# Editing an antibody Fv against a PAS domain-containing protein

Let's begin with the surface our antibody covers. The target is a PAS domain-containing protein, and the patch is mostly short helical stretches and loops, offering a mix of hydrophobic side chains, charged groups and exposed backbone. Every structure and binding outcome I describe is computed, not measured.

Here is the target: MEKAEVIKAFHLMWDNYPESAMLIDKKRNIIAANKVAPSTGRIEGNKCALVEPLEQHKGCRAEEAWKNGEASYRKKVGKLGDVVSFWIPVDGYPDYLVHFSVGSIQKYEYNV

And here is the starting Fv: VH: QVQLQQSGPDVVRPGVSVKISCKGSGYTFTDTYVHWVKQSHAKSLEWIGVIRPGDGFTKYNQKFKGKAAITVDKSSSTAYLELARLTSEDSAIYYCASNLIFTLMSYWGQGTSVTVSS VL: DIVLTQSPATLSVTPGDSVSLSCRASQTIYEALHWYQQKSHESPRLLIKYAKTLESGIPSRFSGSGSGTDFTLSINSVETEDFGMYFCQQVYKVPLTFGAGTKLELK

Numbering runs sequentially along each chain, with no antibody scheme. Antibody residues carry the label VH or VL, and unlabelled numbered residues are the target's.

At the outset, VH gathers around the target's L50 and reaches across to I43, while VL covers D15, K35 and P38 and pairs with the backbone of E44. Each round edits the best design so far, which I call the parent sequence.

## Round 1: VL Y30V

The flag on VL Y30V is a large predicted affinity loss. In CDR-L1, the tyrosine hydrogen-bonds to D15 and rests against D15 and K35. Valine is short and branches near the backbone, so it may not reach them. The variant cannot be placed reliably on the target, however, so that remains an inference. We keep tyrosine.

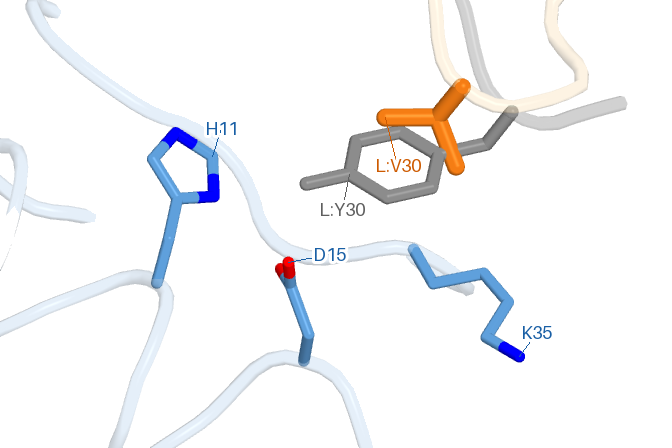
VL Y30V near H11, D15 and K35, with the old side chain gray, the new one orange and target residues blue. Each close-up shows one of several predicted models, with close polar atoms joined by dashes; the text counts only contacts that most of the models share.

## Round 2: VH Y33R

With VH Y33R in place, the target is predicted to be engaged less well than by the parent sequence. This CDR-H1 tyrosine lies against L50 and hydrogen-bonds to its backbone. Arginine bonds to the backbone of L50, V51 and E52 but gives up the packing, and VH F102 loses touch with V51. Extra polar contacts apparently cannot replace the ring, so tyrosine stays.

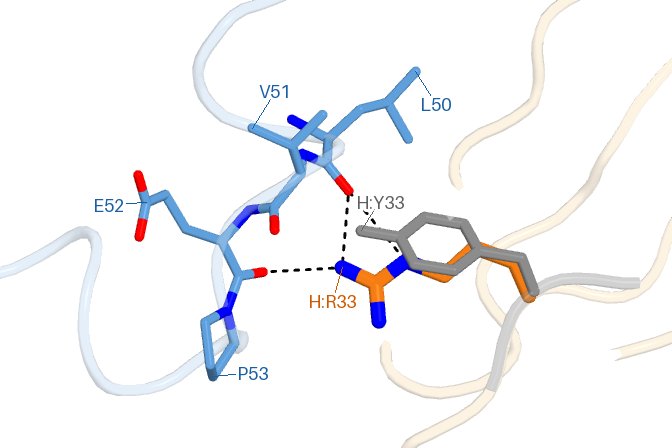
VH Y33R with target L50, V51, E52 and P53.

## Round 3: VH F57I

Swapped into the parent sequence, VH F57I boosts predicted binding. The CDR-H2 phenylalanine touches K47 and L50, whereas isoleucine touches A49 and L50. A compact hydrophobic side chain may fit this helical turn better, even though VH F102 lets go of V51. We carry the edit forward.

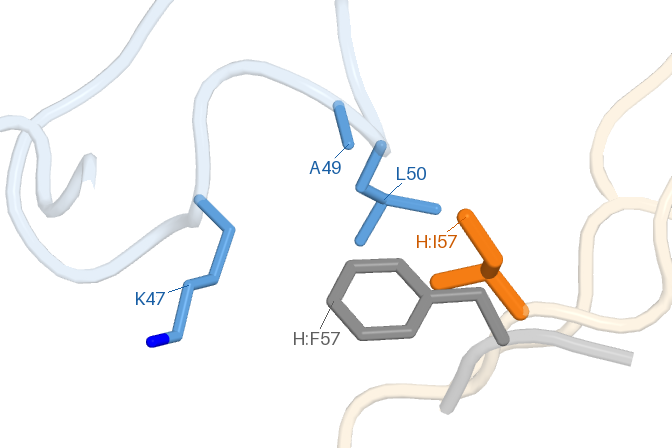
VH F57I with target K47, A49 and L50.

## Round 4: VH Y33P

For the binder carrying VH Y33P, modelled association is disfavored relative to the parent sequence. Proline only grazes L50 and cannot make tyrosine's hydrogen bond. VH R52 and VH F102 also lose contacts with L50, and the salt bridge from VL K93 to E44 opens. A new bond from the VH T58 backbone to K47 seems too little compensation, and we drop the edit.

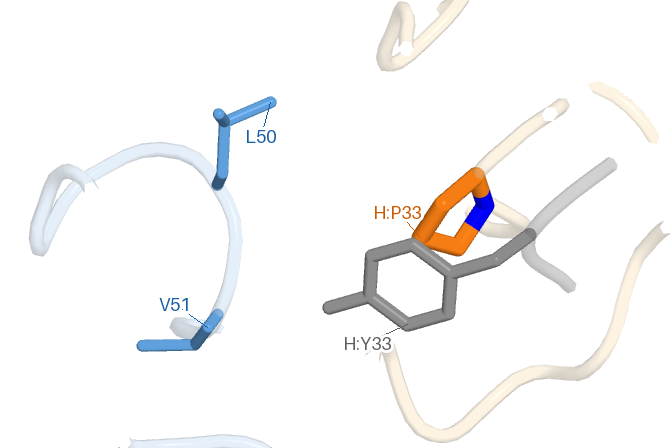
VH Y33P beside target L50 and V51.

## Round 5: VL Y30L

My guess, from the prediction, is that VL Y30L strengthens binding. Leucine gives up the hydrogen bond to D15 but still lies against D15 and K35. Around it, VL E31 now meets K35 and VL Y92 bonds to H11, while VH F102 regains V51 and VH I57 leaves A49. Recall valine: the comparison suggests that reach and shape matter more here than a hydroxyl. Leucine joins the parent sequence.

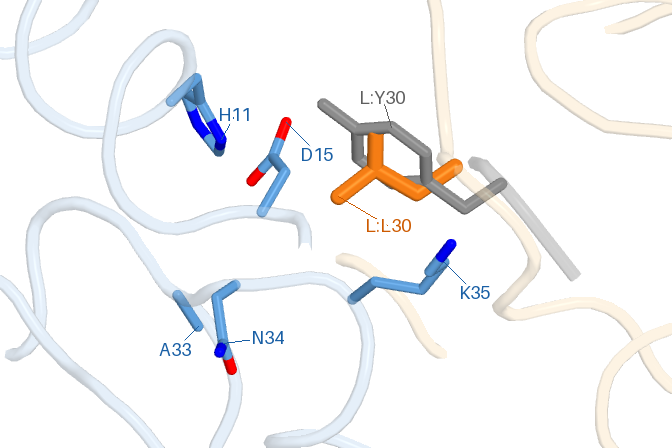
VL Y30L among target H11, D15, A33, N34 and K35.

## Round 6: VH F102L

Where VH F102L is made, predicted affinity slips. The CDR-H3 phenylalanine spreads across G41, I43, N46, L50 and V51, and leucine retains only L50. It is still hydrophobic, but probably too small to cover this patch. We keep the ring.

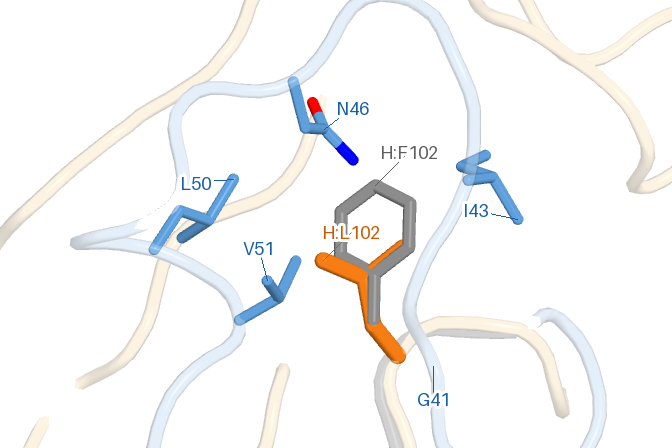
VH F102L with target G41, I43, N46, L50 and V51.

## Round 7: VH F102Y

The flag on VH F102Y is little or no change in predicted affinity. Tyrosine preserves the ring's contacts and adds a hydrogen bond to N46. That bond may only repay the cost of taking the hydroxyl out of water. Phenylalanine stays.

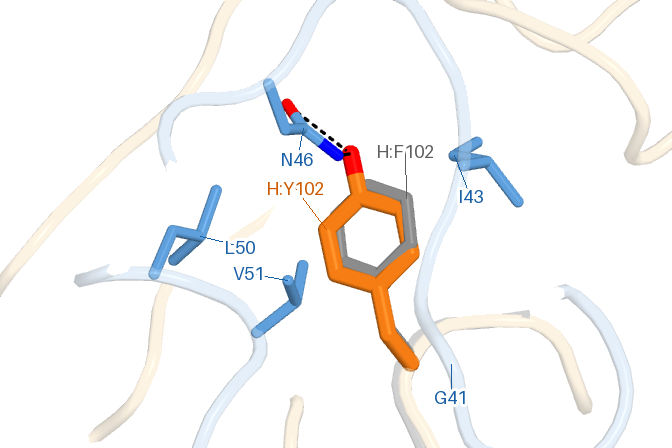
VH F102Y with target G41, I43, N46, L50 and V51.

## Round 8: VH D55N

With VH D55N in place, the target is expected to be engaged about as well as by the parent sequence. Both side chains lean on L54 from CDR-H2, and asparagine's amide also donates a hydrogen bond to the A49 backbone. Meanwhile VH I57 picks up A49 and VH K59 loses L50. The exchanges seem to cancel, and we retain aspartate.

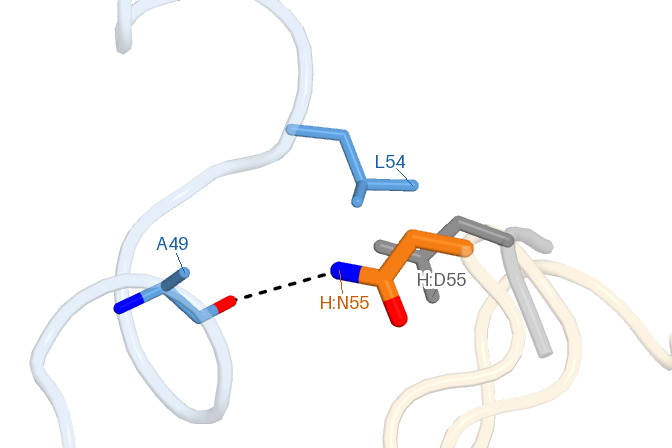
VH D55N beside target A49 and L54.

## Round 9: VH F102L and VL Y92V

Swapped in together, VH F102L and VL Y92V severely impair predicted binding. Leucine again reaches only L50. In CDR-L3, valine keeps the backbone pairing with E44 but loses tyrosine's bond to H11, and nearby VL L30 leaves D15 and VL E31 leaves K35. The pair fares worse than VH F102L alone, which suggests that valine adds its own penalty. Neither is kept.

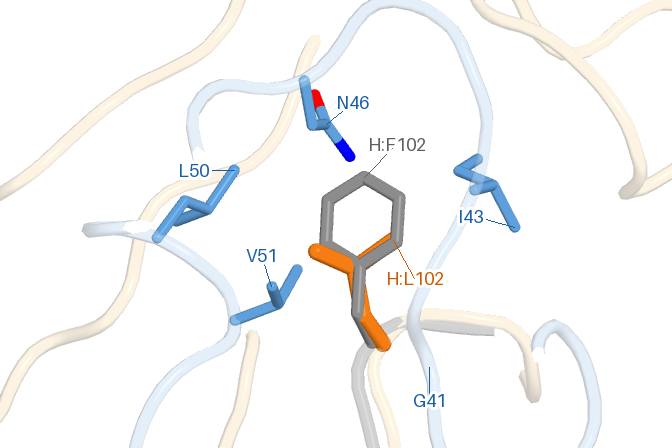
VH F102L, one edit of the pair, with target G41, I43, N46, L50 and V51.

## Round 10: VH F102Y and VL L30R

For the binder carrying VH F102Y and VL L30R, computed association is less favorable than for the parent sequence. The tyrosine behaves as before. Arginine trades leucine's packing for a salt bridge to D15 and a hydrogen bond to H11. That sounds attractive, but VL Y92 loses its bonds to H11 and the E44 backbone, and VL E31 leaves K35. Since VH F102Y alone is neutral, I suspect arginine is disturbing its neighbors. We drop both.

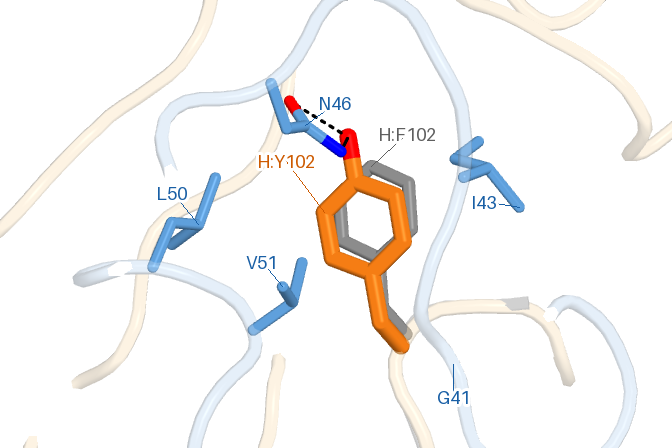
VH F102Y, one edit of the pair, with target G41, I43, N46, L50 and V51.

## Round 11: VL Y92F and VL V94S

My reading of the prediction is that VL Y92F with VL V94S strengthens binding. Both CDR-L3 positions keep their backbone bonds to E44. Phenylalanine loses the bond to H11, while serine gives up valine's contact with I43, stays against G45 and hydrogen-bonds to N46. VH gains contact with A49 and sheds some with G41, I43 and L50. A small polar residue plausibly suits this target loop, but we cannot credit either edit alone. Both go forward.

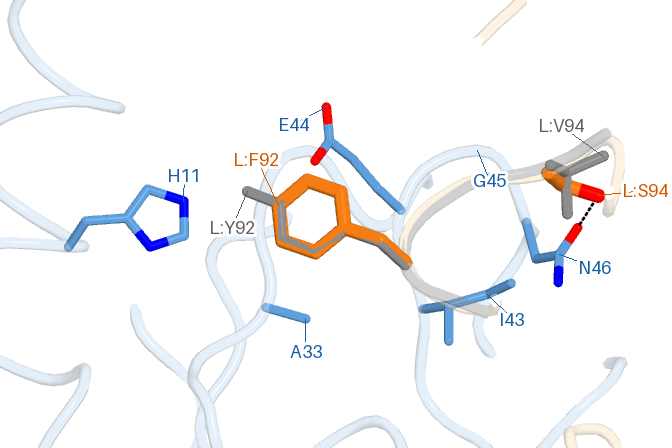
VL Y92F and VL V94S with target H11, A33 and I43 through N46.

## Round 12: VL Y50I

Where VL Y50I is made, predicted affinity is roughly preserved. Isoleucine in CDR-L2 still covers P38 and S39, but lacks tyrosine's hydrogen bond to the P38 backbone. Contacts shift both ways in VH, where new ones between VH Y33 and V51 may offset the loss. The parent sequence stands.

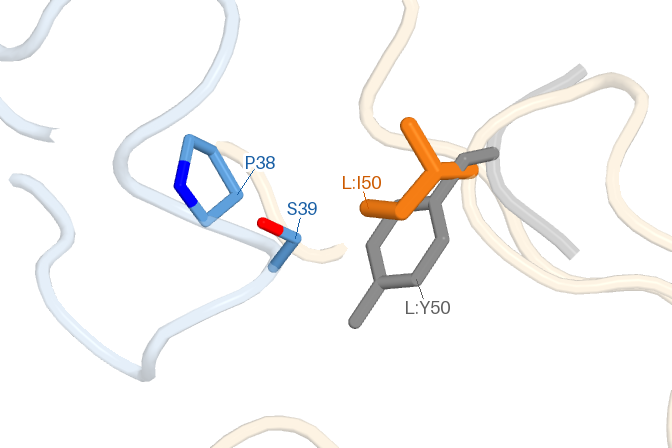
VL Y50I beside target P38 and S39.

## Round 13: VH T103G and VL K93I

The flag on VH T103G with VL K93I is a predicted affinity loss. The CDR-H3 threonine bonds to the P38 backbone and touches P38 and G41, whereas glycine makes no lasting contact. In VL, isoleucine lies against E44 as lysine does, but removes a positive charge beside that acid. Either change could be responsible, and we keep neither.

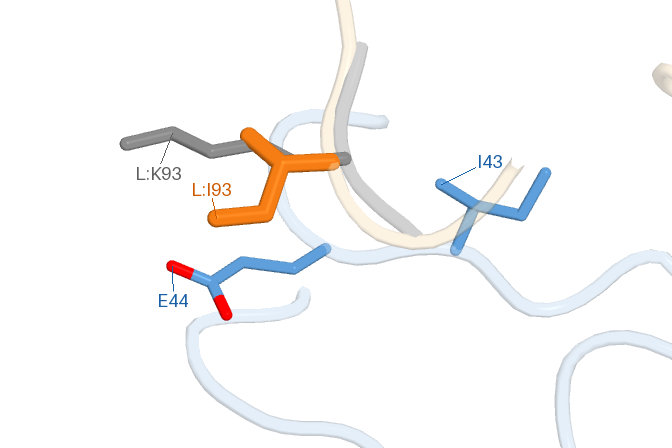
VL K93I, one edit of the pair, with target I43 and E44.

## Round 14: VL S94E

With VL S94E in place, modelled engagement is far worse than with the parent sequence. Serine sits close to the loop, bonding to E44 and N46 and touching G45. The glutamate variant yields no trustworthy bound structure, so we have no new contacts to read. A longer, negative side chain might crowd the loop or be repelled by E44. Serine stays.

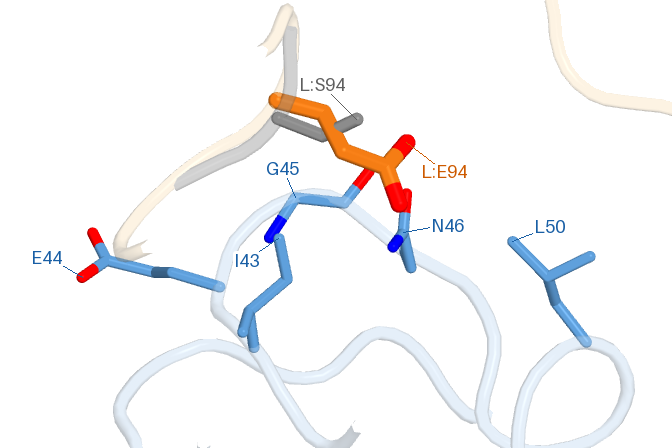
VL S94E laid onto the parent sequence's pose, with target I43 through N46 and L50.

## Round 15: VL A32T

Swapped into the parent sequence, VL A32T sharply impairs predicted binding. Alanine and threonine both meet P38 from CDR-L1, but now VH T103 stops packing against P38, VL L30 leaves D15 and VL E31 leaves K35. VH does gain contacts at G41, I43 and L50. Perhaps the extra bulk acts as a wedge, tilting the Fv. We keep alanine.

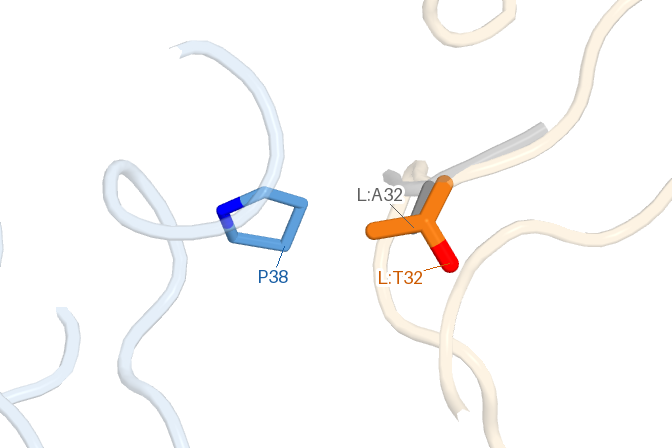
VL A32T beside target P38.

## Round 16: VL F92L

For the binder carrying VL F92L, predicted association is strongly disfavored relative to the parent sequence. The backbone bond to E44 survives, and VH R52 even gains contact with L50, so the contacts do not explain this result. Phenylalanine stays.

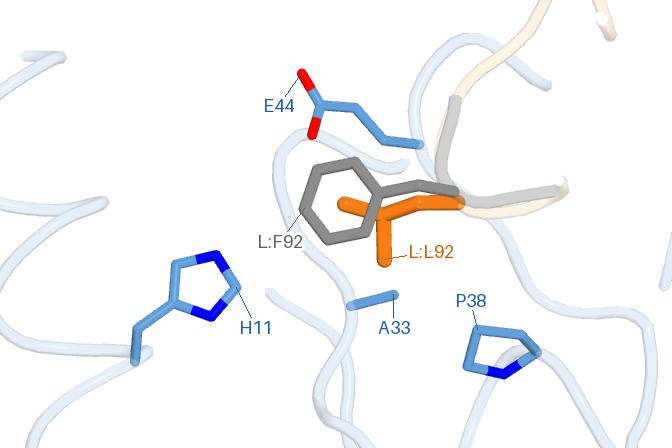
VL F92L with target H11, A33, P38 and E44.

## Round 17: VL F92Q

My guess, on the computed evidence, is that VL F92Q leaves binding about unchanged. Glutamine keeps the E44 pairing and adds a bond to the A33 backbone. VL L30 gains N34, while VH K59 leaves L50 and VH I101 leaves T40. So a ring is not essential here, perhaps because a polar contact can stand in for it. We retain the parent sequence.

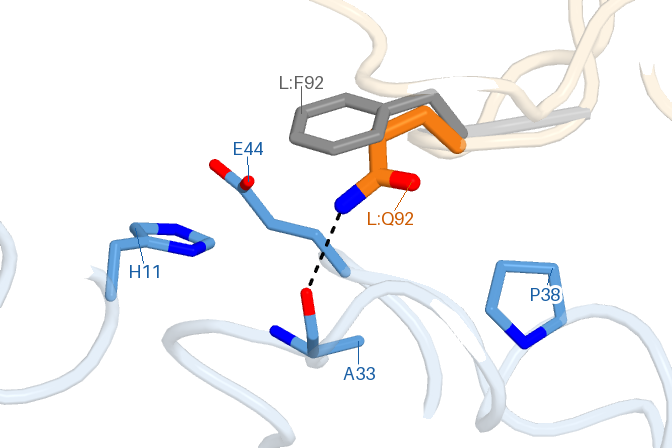
VL F92Q with target H11, A33, P38 and E44.

## VH F57I, VL Y30L, VL Y92F and VL V94S together

The best design is the one from round 11, which carries these four edits and is predicted to bind far better than the starting Fv, with a confidently modelled interface.

Here is its sequence: VH: QVQLQQSGPDVVRPGVSVKISCKGSGYTFTDTYVHWVKQSHAKSLEWIGVIRPGDGITKYNQKFKGKAAITVDKSSSTAYLELARLTSEDSAIYYCASNLIFTLMSYWGQGTSVTVSS VL: DIVLTQSPATLSVTPGDSVSLSCRASQTILEALHWYQQKSHESPRLLIKYAKTLESGIPSRFSGSGSGTDFTLSINSVETEDFGMYFCQQVFKSPLTFGAGTKLELK

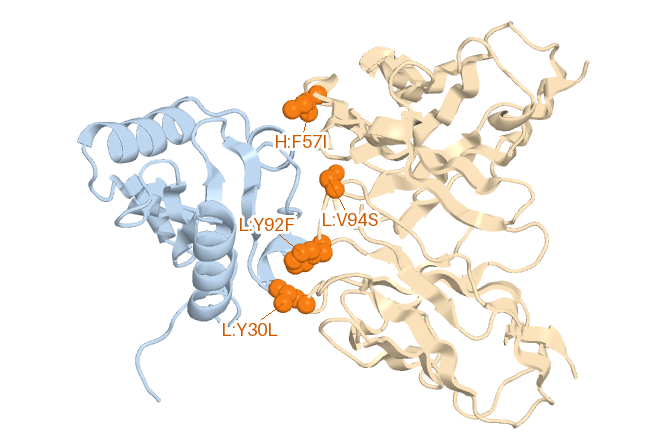
The whole final complex, with the target pale blue, the binder pale orange and side chains that differ from the start as orange spheres.

So what does this target want? Around L50, the predictions favor tyrosine at VH 33, isoleucine at VH 57 and an aromatic ring, phenylalanine or tyrosine, at VH 102. The favored design also hydrogen-bonds to exposed target backbone through VH Y33, VH R52, VH K59, VH T103 and VL Y50, although isoleucine can replace that last one.

On the VL side, they favor leucine at VL 30 against D15 and K35, a small alanine at VL 32 against P38, and a CDR-L3 backbone paired with E44. That loop does best with serine at VL 94 alongside phenylalanine or glutamine at VL 92.

They argue against arginine or proline at VH 33, leucine at VH 102, valine and probably arginine at VL 30, threonine at VL 32, leucine and probably valine at VL 92, and glutamate at VL 94. On this surface, the predictions favor a side chain that fits over one that merely adds a hydrogen bond or a salt bridge.